# Minibinder variants against a Thermococcaceae resolvase HTH domain-containing protein

A methionine at the end of a helix marked this site on the target, a resolvase HTH domain-containing protein from Thermococcaceae. Several side chains of a 76-residue minibinder gathered around it, while others reached across neighbouring hydrophobic residues to a charged rim.

Target sequence, possibly one domain of the protein: MRVEITARNMRELLKKIDDTLNEDVTEVYINLRPTKEVIVRILDNAPNVKVIGCPPSLYPKVSKKVINVLEQMGIKVIPISKGRGRPRKYSQKTIEQINEMLKKGKRPREISKALGIPLRTLYYLISMQQQISSEE

Starting binder: QNIHPSEEEKAAIRRDFRFMMRRIKRERMTDEALVRAVDEILRTGGGMSRPFLMLLRAQREKMLELLKRGIEELKQ

Predicted complex (target, then binder):
């Protein structure tokens, strides 16, 4: 099972780790730096974790010696790009509107303007709809 | 040369590391007590798997740093 944890600060991150991770979790993404304290908390709550992901900008700040120790435990620390913000904030009705406009042949730029959605976010939402589309 | 452990060895290392984290919390170990416990484990085996002992010996300081963060957790 893969879990994504987004927190505003380290205290909130650690609390969410305690509240959401369990033995079924094999991959964790966090939006903050995987400090030694965070890593240990993940290992304590998710004993079967194999992958710890973090933002690419924070990955270079992780100790290479810590990464080596984790790799000998079978745990990879990797940079993961989250893309262009948080598309899941858009309602299902908005997603349906996008799909309807695409069916009508509207261009992404037209849809962006009509719905007030940033164009980069719209491209992400369109790619998600094409992956799960059942039109065919 | 350092060879990547097998999947079974990796699992044993994780199990033993987690056992140590639980022991630190249960006994409310100080930093000094942890250092002594690790050195005793390296001397006697401490019931730990061979792959864990090899990693602990090769990376003693880094392993101590990680385990000490379990002690810091008691302060939060």
């Amino acid at each position: 099972m893969r879990v994504e944890i987004t927190a505003r600060n380290m205290r909130e991150l650690l609390k969410k780790i305690d509240d959401t991770l369990n033995e079924d979790v094999t991959e964790v993404y966090i939006n903050l730096r995987p400090t030694k304290e965070v890593i240990v908390r993940i290992l304590d709550n998710a004993p079967n974790v194999k992958v710890i992901g973090c933002p690419p900008s924070l990955y270079p700040k992780v100790s290479k010696k810590v990464i080596n120790v984790l790799e000998q435990m079978g745990i990879k620390v990797i940079p993961i790009s989250k893309g262009r913000g948080r598309p899941r904030k858009y309602s299902q009705k908005t997603i349906e509107q996008i799909n309807e406009m695409l069916k009508k042949g509207k261009r992404p730029r037209e849809i962006s303007k009509a719905l007030g959605i940033p164009l980069r976010t719209l491209y992400y939402l369109i790619s998600m709809q094409q992956q799960i589309s059942s039109e065919e | 040369q350092n060879i990547h452990p097998s999947e079974e060895e990796k699992a044993a290392i994780r199990r033993d590391f987690r056992f140590m984290m639980r022991r630190i919390k249960r006994e409310r170990m100080t930093d000094e007590a942890l250092v002594r416990a690790v050195d005793e484990i390296l001397r006697t085996g401490g019931g730990m798997s061979r792959p864990f002992l090899m990693l602990l010996r090769a990376q003693r300081e880094k392993m101590l740093e990680l385990l000490k963060r379990g002690i810091e957790e008691l302060k939060q």

All structures and outcomes here came from calculation, and none from experiment. Each variant carried one mutation and was compared with the working design, the best-ranked sequence up to that point.

In the starting model, binder helix 1 lay against the methionine, M73, and nearby target residues including L43 and I75. Binder helix 4 ran across the target's V69 and V40 and along its charged K36, E37 and R41.

## Helix 4 and the charged rim

E73T, in binder helix 4, gave a large predicted gain. The glutamate had formed a salt bridge with the target's R41, but it also sat close to the target's negatively charged D44. Threonine stayed in contact with R41 without carrying a charge, so relief of repulsion may have outweighed the lost bridge. Elsewhere, binder N2 gained a backbone hydrogen bond to target Q72. This variant became the working design.

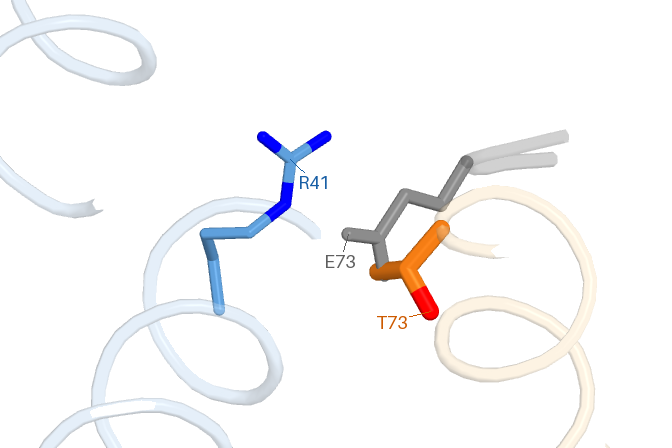
E73T beside target R41, with the old side chain in gray, the new one in orange and the target's residues in blue. Each close-up shows one of several predicted models, with close polar atoms joined by dashes; the text goes by what most predictions agree on, which may be fewer bonds.

E65R ranked worse and was set aside. Binder E65, also in helix 4, had rested against target K36 and formed a salt bridge with it, whereas arginine hardly reached that lysine. Replacing an attractive charge pair with like charges probably explained the loss.

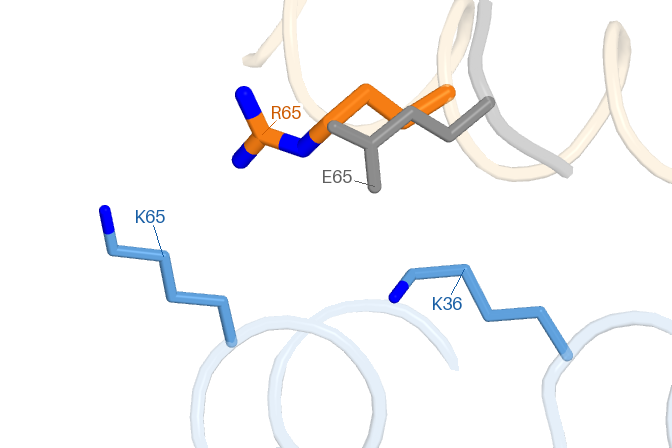
E65R with target residues K36 and K65.

## Helix 1 around the target's methionine

For I13Y, the predicted effect was strongly negative. The isoleucine in helix 1 had nestled against target Q72 and M73. With tyrosine, the binder could not be placed reliably, leaving no new contacts to interpret. The ring may have been too large for the space, and I13 was retained.

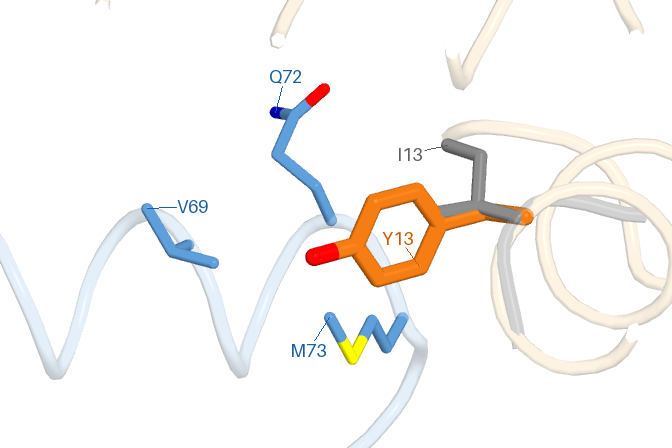
I13Y laid onto the earlier design's pose, with target V69, Q72 and M73.

F17P brought a large predicted loss and was dropped. The phenylalanine had covered target L43 and M73, and the variant yielded no dependable model of the complex. Proline removes the aromatic surface and also disrupts a helix's backbone hydrogen bonding, so either change could have been responsible.

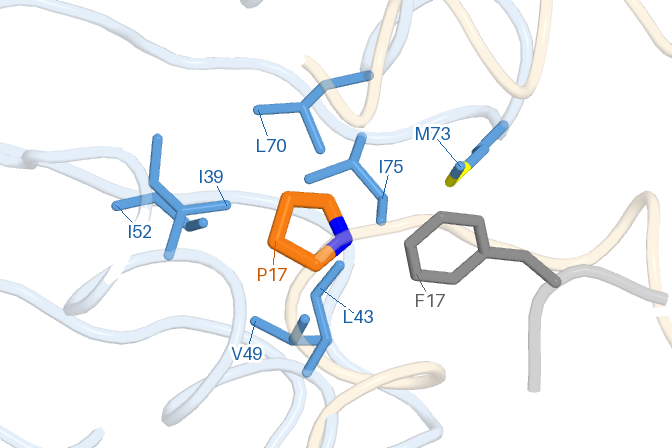
F17P laid onto the earlier design's pose, among target residues including L43, L70, M73 and I75.

## The V40 and D44 patch and the N-terminal loop

The calculation favored G70Y. Glycine in binder helix 4 had only grazed target V40, while tyrosine lay against V40 and D44 and formed a hydrogen bond to D44. Covering this surface apparently outweighed the loss of the salt bridge between binder K25 and target D44. Y70 joined T73 in the working design.

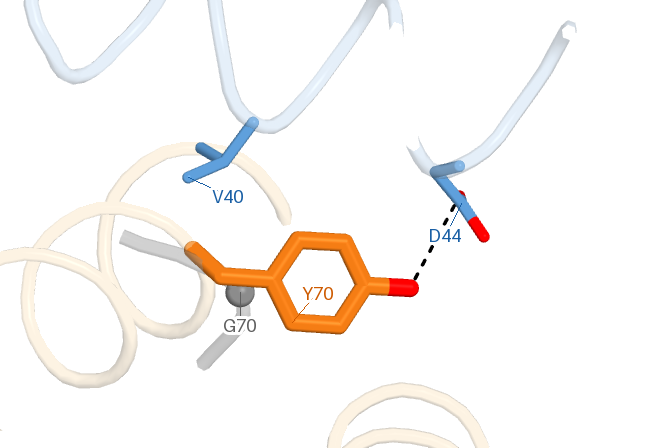
G70Y with target V40 and D44.

P5F left the ranking about where it was and was not kept. In the binder's N-terminal loop, proline and phenylalanine both leaned on target Q72. The larger side chain found no additional partner, which may be why it offered no advantage.

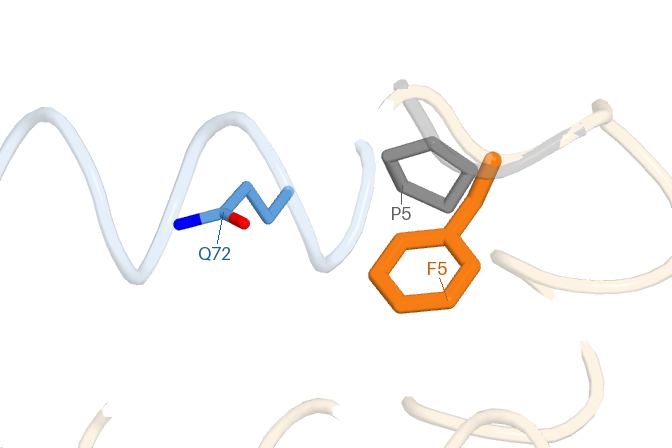
P5F next to target Q72.

Y70R produced a predicted loss. Arginine still contacted target V40 and D44, and it replaced the hydrogen bond to D44 with a salt bridge. Complementary charge was evidently not enough: a flexible, charged chain may cover valine less well than a flat ring, and exposed salt bridges compete with water. The working design kept its tyrosine.

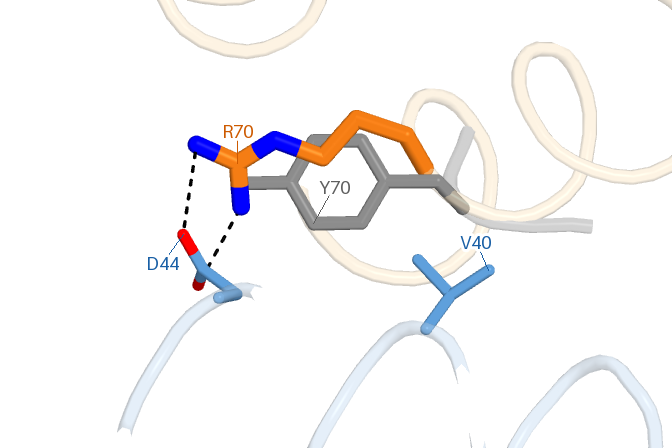
Y70R with target V40 and D44.

## The hydrophobic centre and its flanks

F17Y was disfavored by the calculation and discarded. Tyrosine preserved the contacts with target L43 and M73, and binder R18 even gained a hydrogen bond to the backbone of target P47, although binder T73 lost its backbone hydrogen bond to target R41. A plausible cost was the added hydroxyl, which would have to shed water in hydrophobic surroundings.

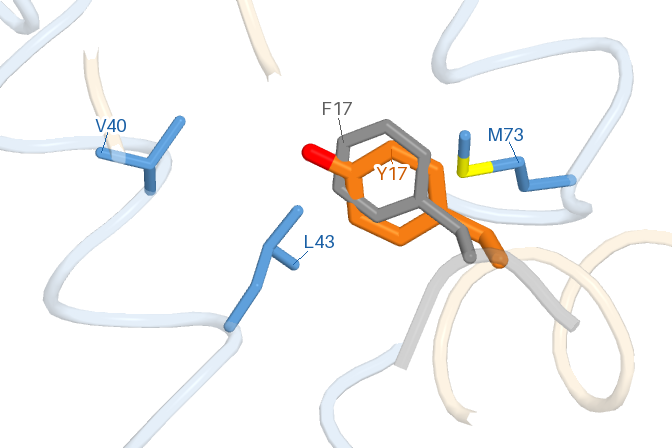
F17Y with target V40, L43 and M73.

R69Y ranked far worse and was not carried forward. The arginine in helix 4 had lain against target K36 and E37, despite sharing the lysine's charge. Tyrosine touched the same residues without that repulsion, while binder L66 lost contact with target V69. These small contact changes did not explain so large a drop.

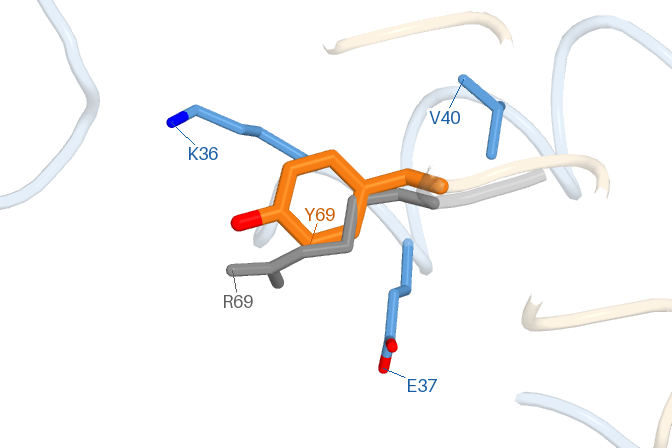
R69Y with target K36, E37 and V40.

At the same position, R69G had an essentially neutral predicted effect. Glycine gave up the contact with target K36 and only skimmed E37 and V40. The arginine therefore seemed to contribute little on balance, suggesting that the previous result came from adding tyrosine rather than removing arginine. R69 stayed in the working design.

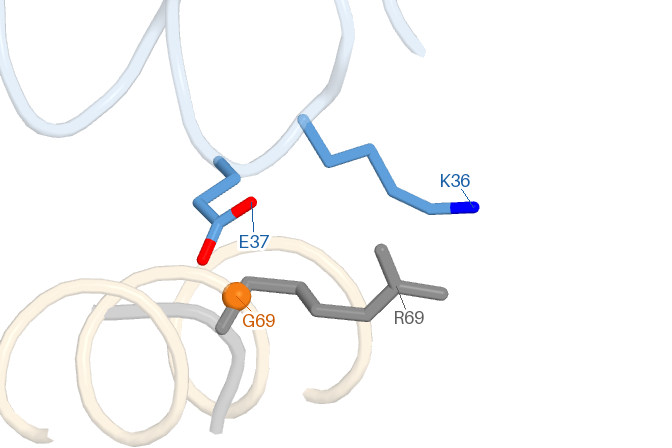
R69G with target K36 and E37.

K10G ranked about level with the working design, which was left unchanged. The lysine in helix 1 had contacted target M73 and G74, whereas glycine scarcely met M73. A salt bridge appeared between binder E7 and target K50, so the lysine's contacts may have been either minor or compensated.

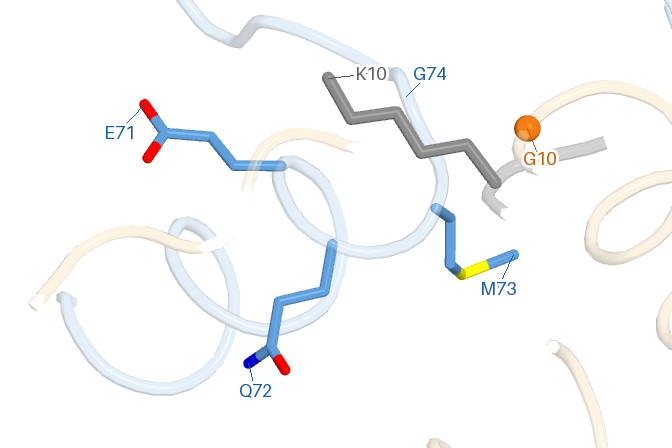
K10G with target E71, Q72, M73 and G74.

## Helix 4 along the target's valines

K62W brought neither a predicted gain nor a loss, and it was not adopted. The lysine, early in binder helix 4, had touched target K65 and V69 while sitting near the like charge of K36. Tryptophan removed that charge and met target K36, K65 and V66. However, binder E65 lost its salt bridge and binder L66 lost contact with V66 and V69, possibly cancelling any benefit.

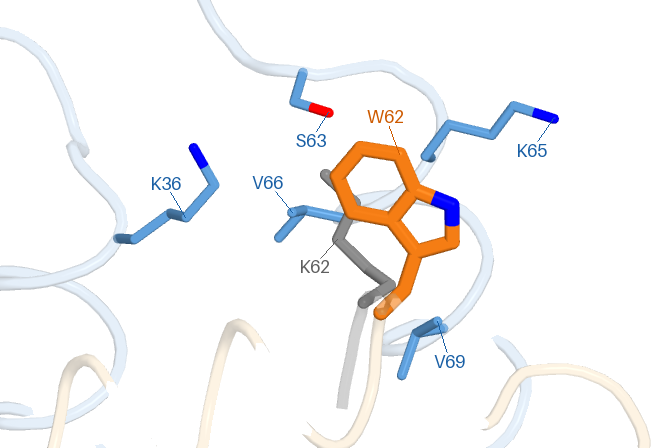
K62W with target K36, S63, K65, V66 and V69.

The calculation was similarly indifferent to K62R. Arginine retained the lysine's contacts with target K65 and V69, and its positive charge now lay near K65 instead of K36. The repulsion seemed merely to have moved, and the mutation was not kept.

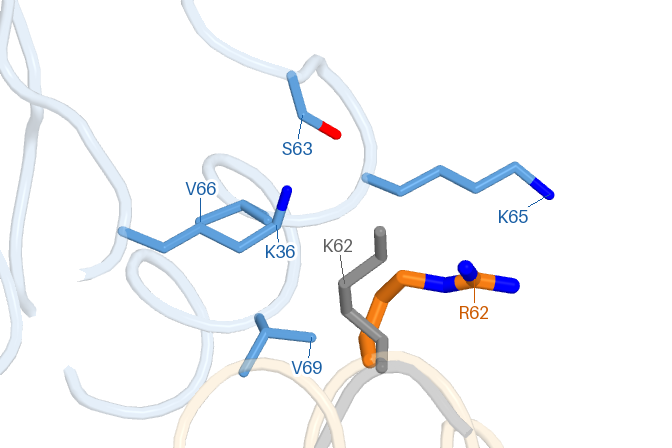
K62R with target K36, S63, K65, V66 and V69.

The predicted effect of Y70M was negative, so tyrosine remained. Methionine reached target V40 and D44 but made no hydrogen bond to D44. Binder K25 regained its salt bridge there, while binder T73 lost its backbone hydrogen bond to target R41. As with arginine, a flexible chain appeared to be a poorer fit than the ring.

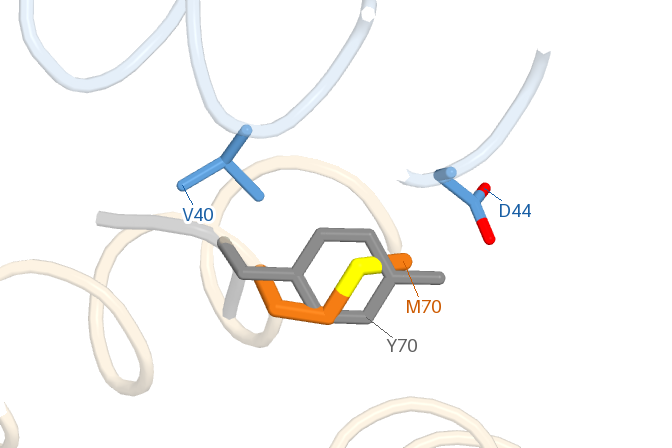
Y70M with target V40 and D44.

K62I ranked better and entered the working design. Isoleucine kept the contacts with target K65 and V69, added V66 and removed the positive charge near K36. Binder L66 again lost contact with those valines, but the E65 salt bridge survived, as it had not with tryptophan. A compact, branched hydrophobic side chain probably suited this small patch bordered by lysines.

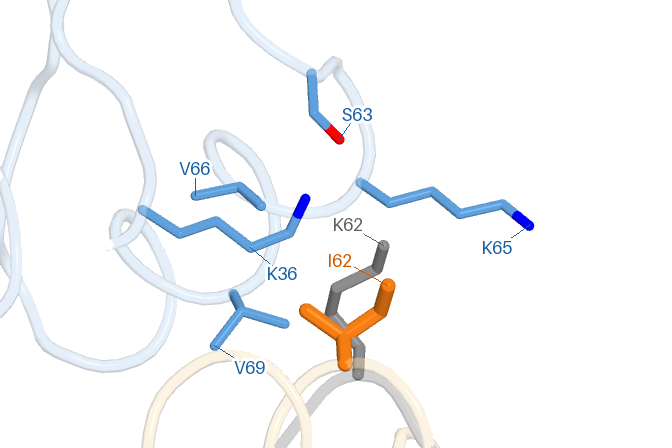
K62I with target K36, S63, K65, V66 and V69.

## The N-terminal loop and the middle of helix 4

P5F, now made alongside I62, again had little predicted effect and was left out. Phenylalanine contacted target Q72 just as proline had. Binder I3 gained a backbone hydrogen bond to Q72, while binder Q76 lost its hydrogen bond to target E37, perhaps an even trade.

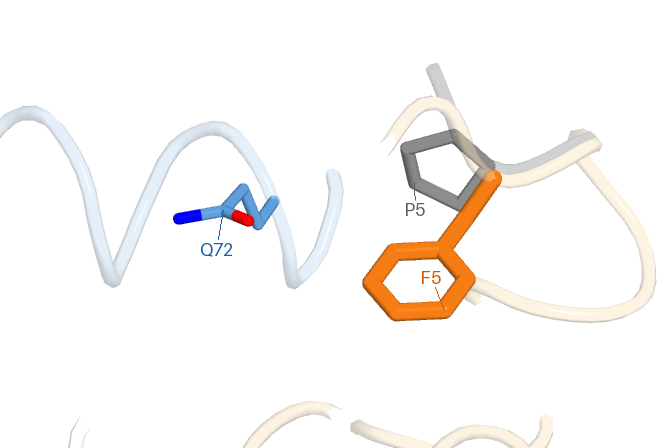
P5F beside target Q72, with the old binder laid onto the new pose.

L66W was strongly disfavored, and leucine was retained. Leucine had rested on target K36 and V40. Tryptophan also reached target I39, L43, V66, V69 and L70 and formed a hydrogen bond to the K36 backbone, but binder I62 lost its hold on V66 and V69. The bulky ring may have crowded the interface and displaced its neighbours, despite its own wider contacts.

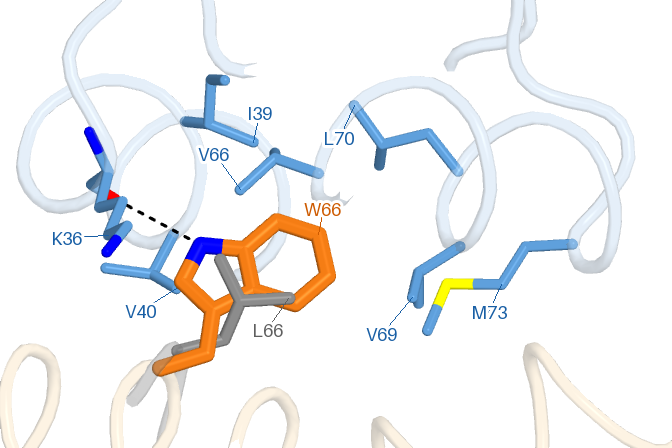
L66W among target residues including K36, I39, V40, V66, V69 and L70.

With Y70F, the ranking was essentially unchanged, and tyrosine stayed. Phenylalanine covered target V40 and D44 without the hydrogen bond, and the salt bridge from binder K25 to D44 returned. That bridge had also returned with methionine, which ranked worse, so the aromatic ring seemed to matter more than the hydroxyl.

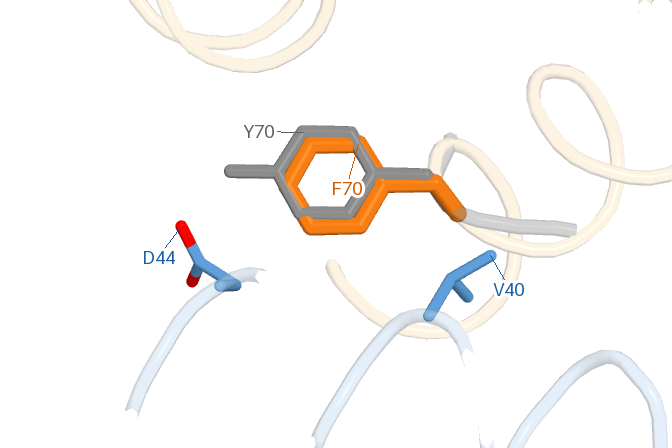
Y70F with target V40 and D44.

## The whole interface

The best design overall carried K62I+G70Y+E73T. It ranked far better than the start, and its interface was predicted with confidence.

Final binder: QNIHPSEEEKAAIRRDFRFMMRRIKRERMTDEALVRAVDEILRTGGGMSRPFLMLLRAQREIMLELLKRYIETLKQ

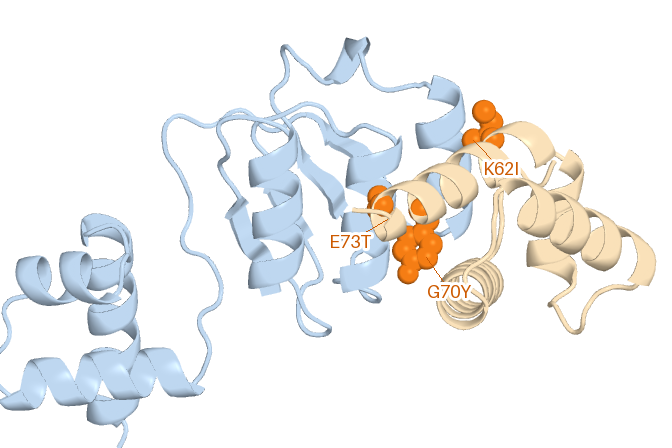
The final complex, with the target in pale blue, the binder in pale orange and the side chains changed by K62I+G70Y+E73T as orange spheres.

The predictions favored a binder that covered the target's hydrophobic surface with side chains of closely matched size. On binder helix 1, that meant I13 against target M73 and F17 across L43 and M73. On helix 4, it meant a compact I62 on target V66 and V69, leucine at 66 against V40, and tyrosine or phenylalanine at 70 over V40 and D44. At the rim, the calculation preferred binder E65 opposite target K36 and a small, neutral threonine at 73 beside target R41. Binder positions 5 and 10 tolerated the substitutions tried.

The changes to avoid, according to the predictions, were large rings at binder positions 13, 66 and 69, proline or an added hydroxyl at 17, and glycine or a long flexible chain at 70. Charges were best judged against all their neighbours: arginine at binder position 65 was disfavored near target K36, and so was glutamate at 73 near target D44, even with a salt bridge of its own.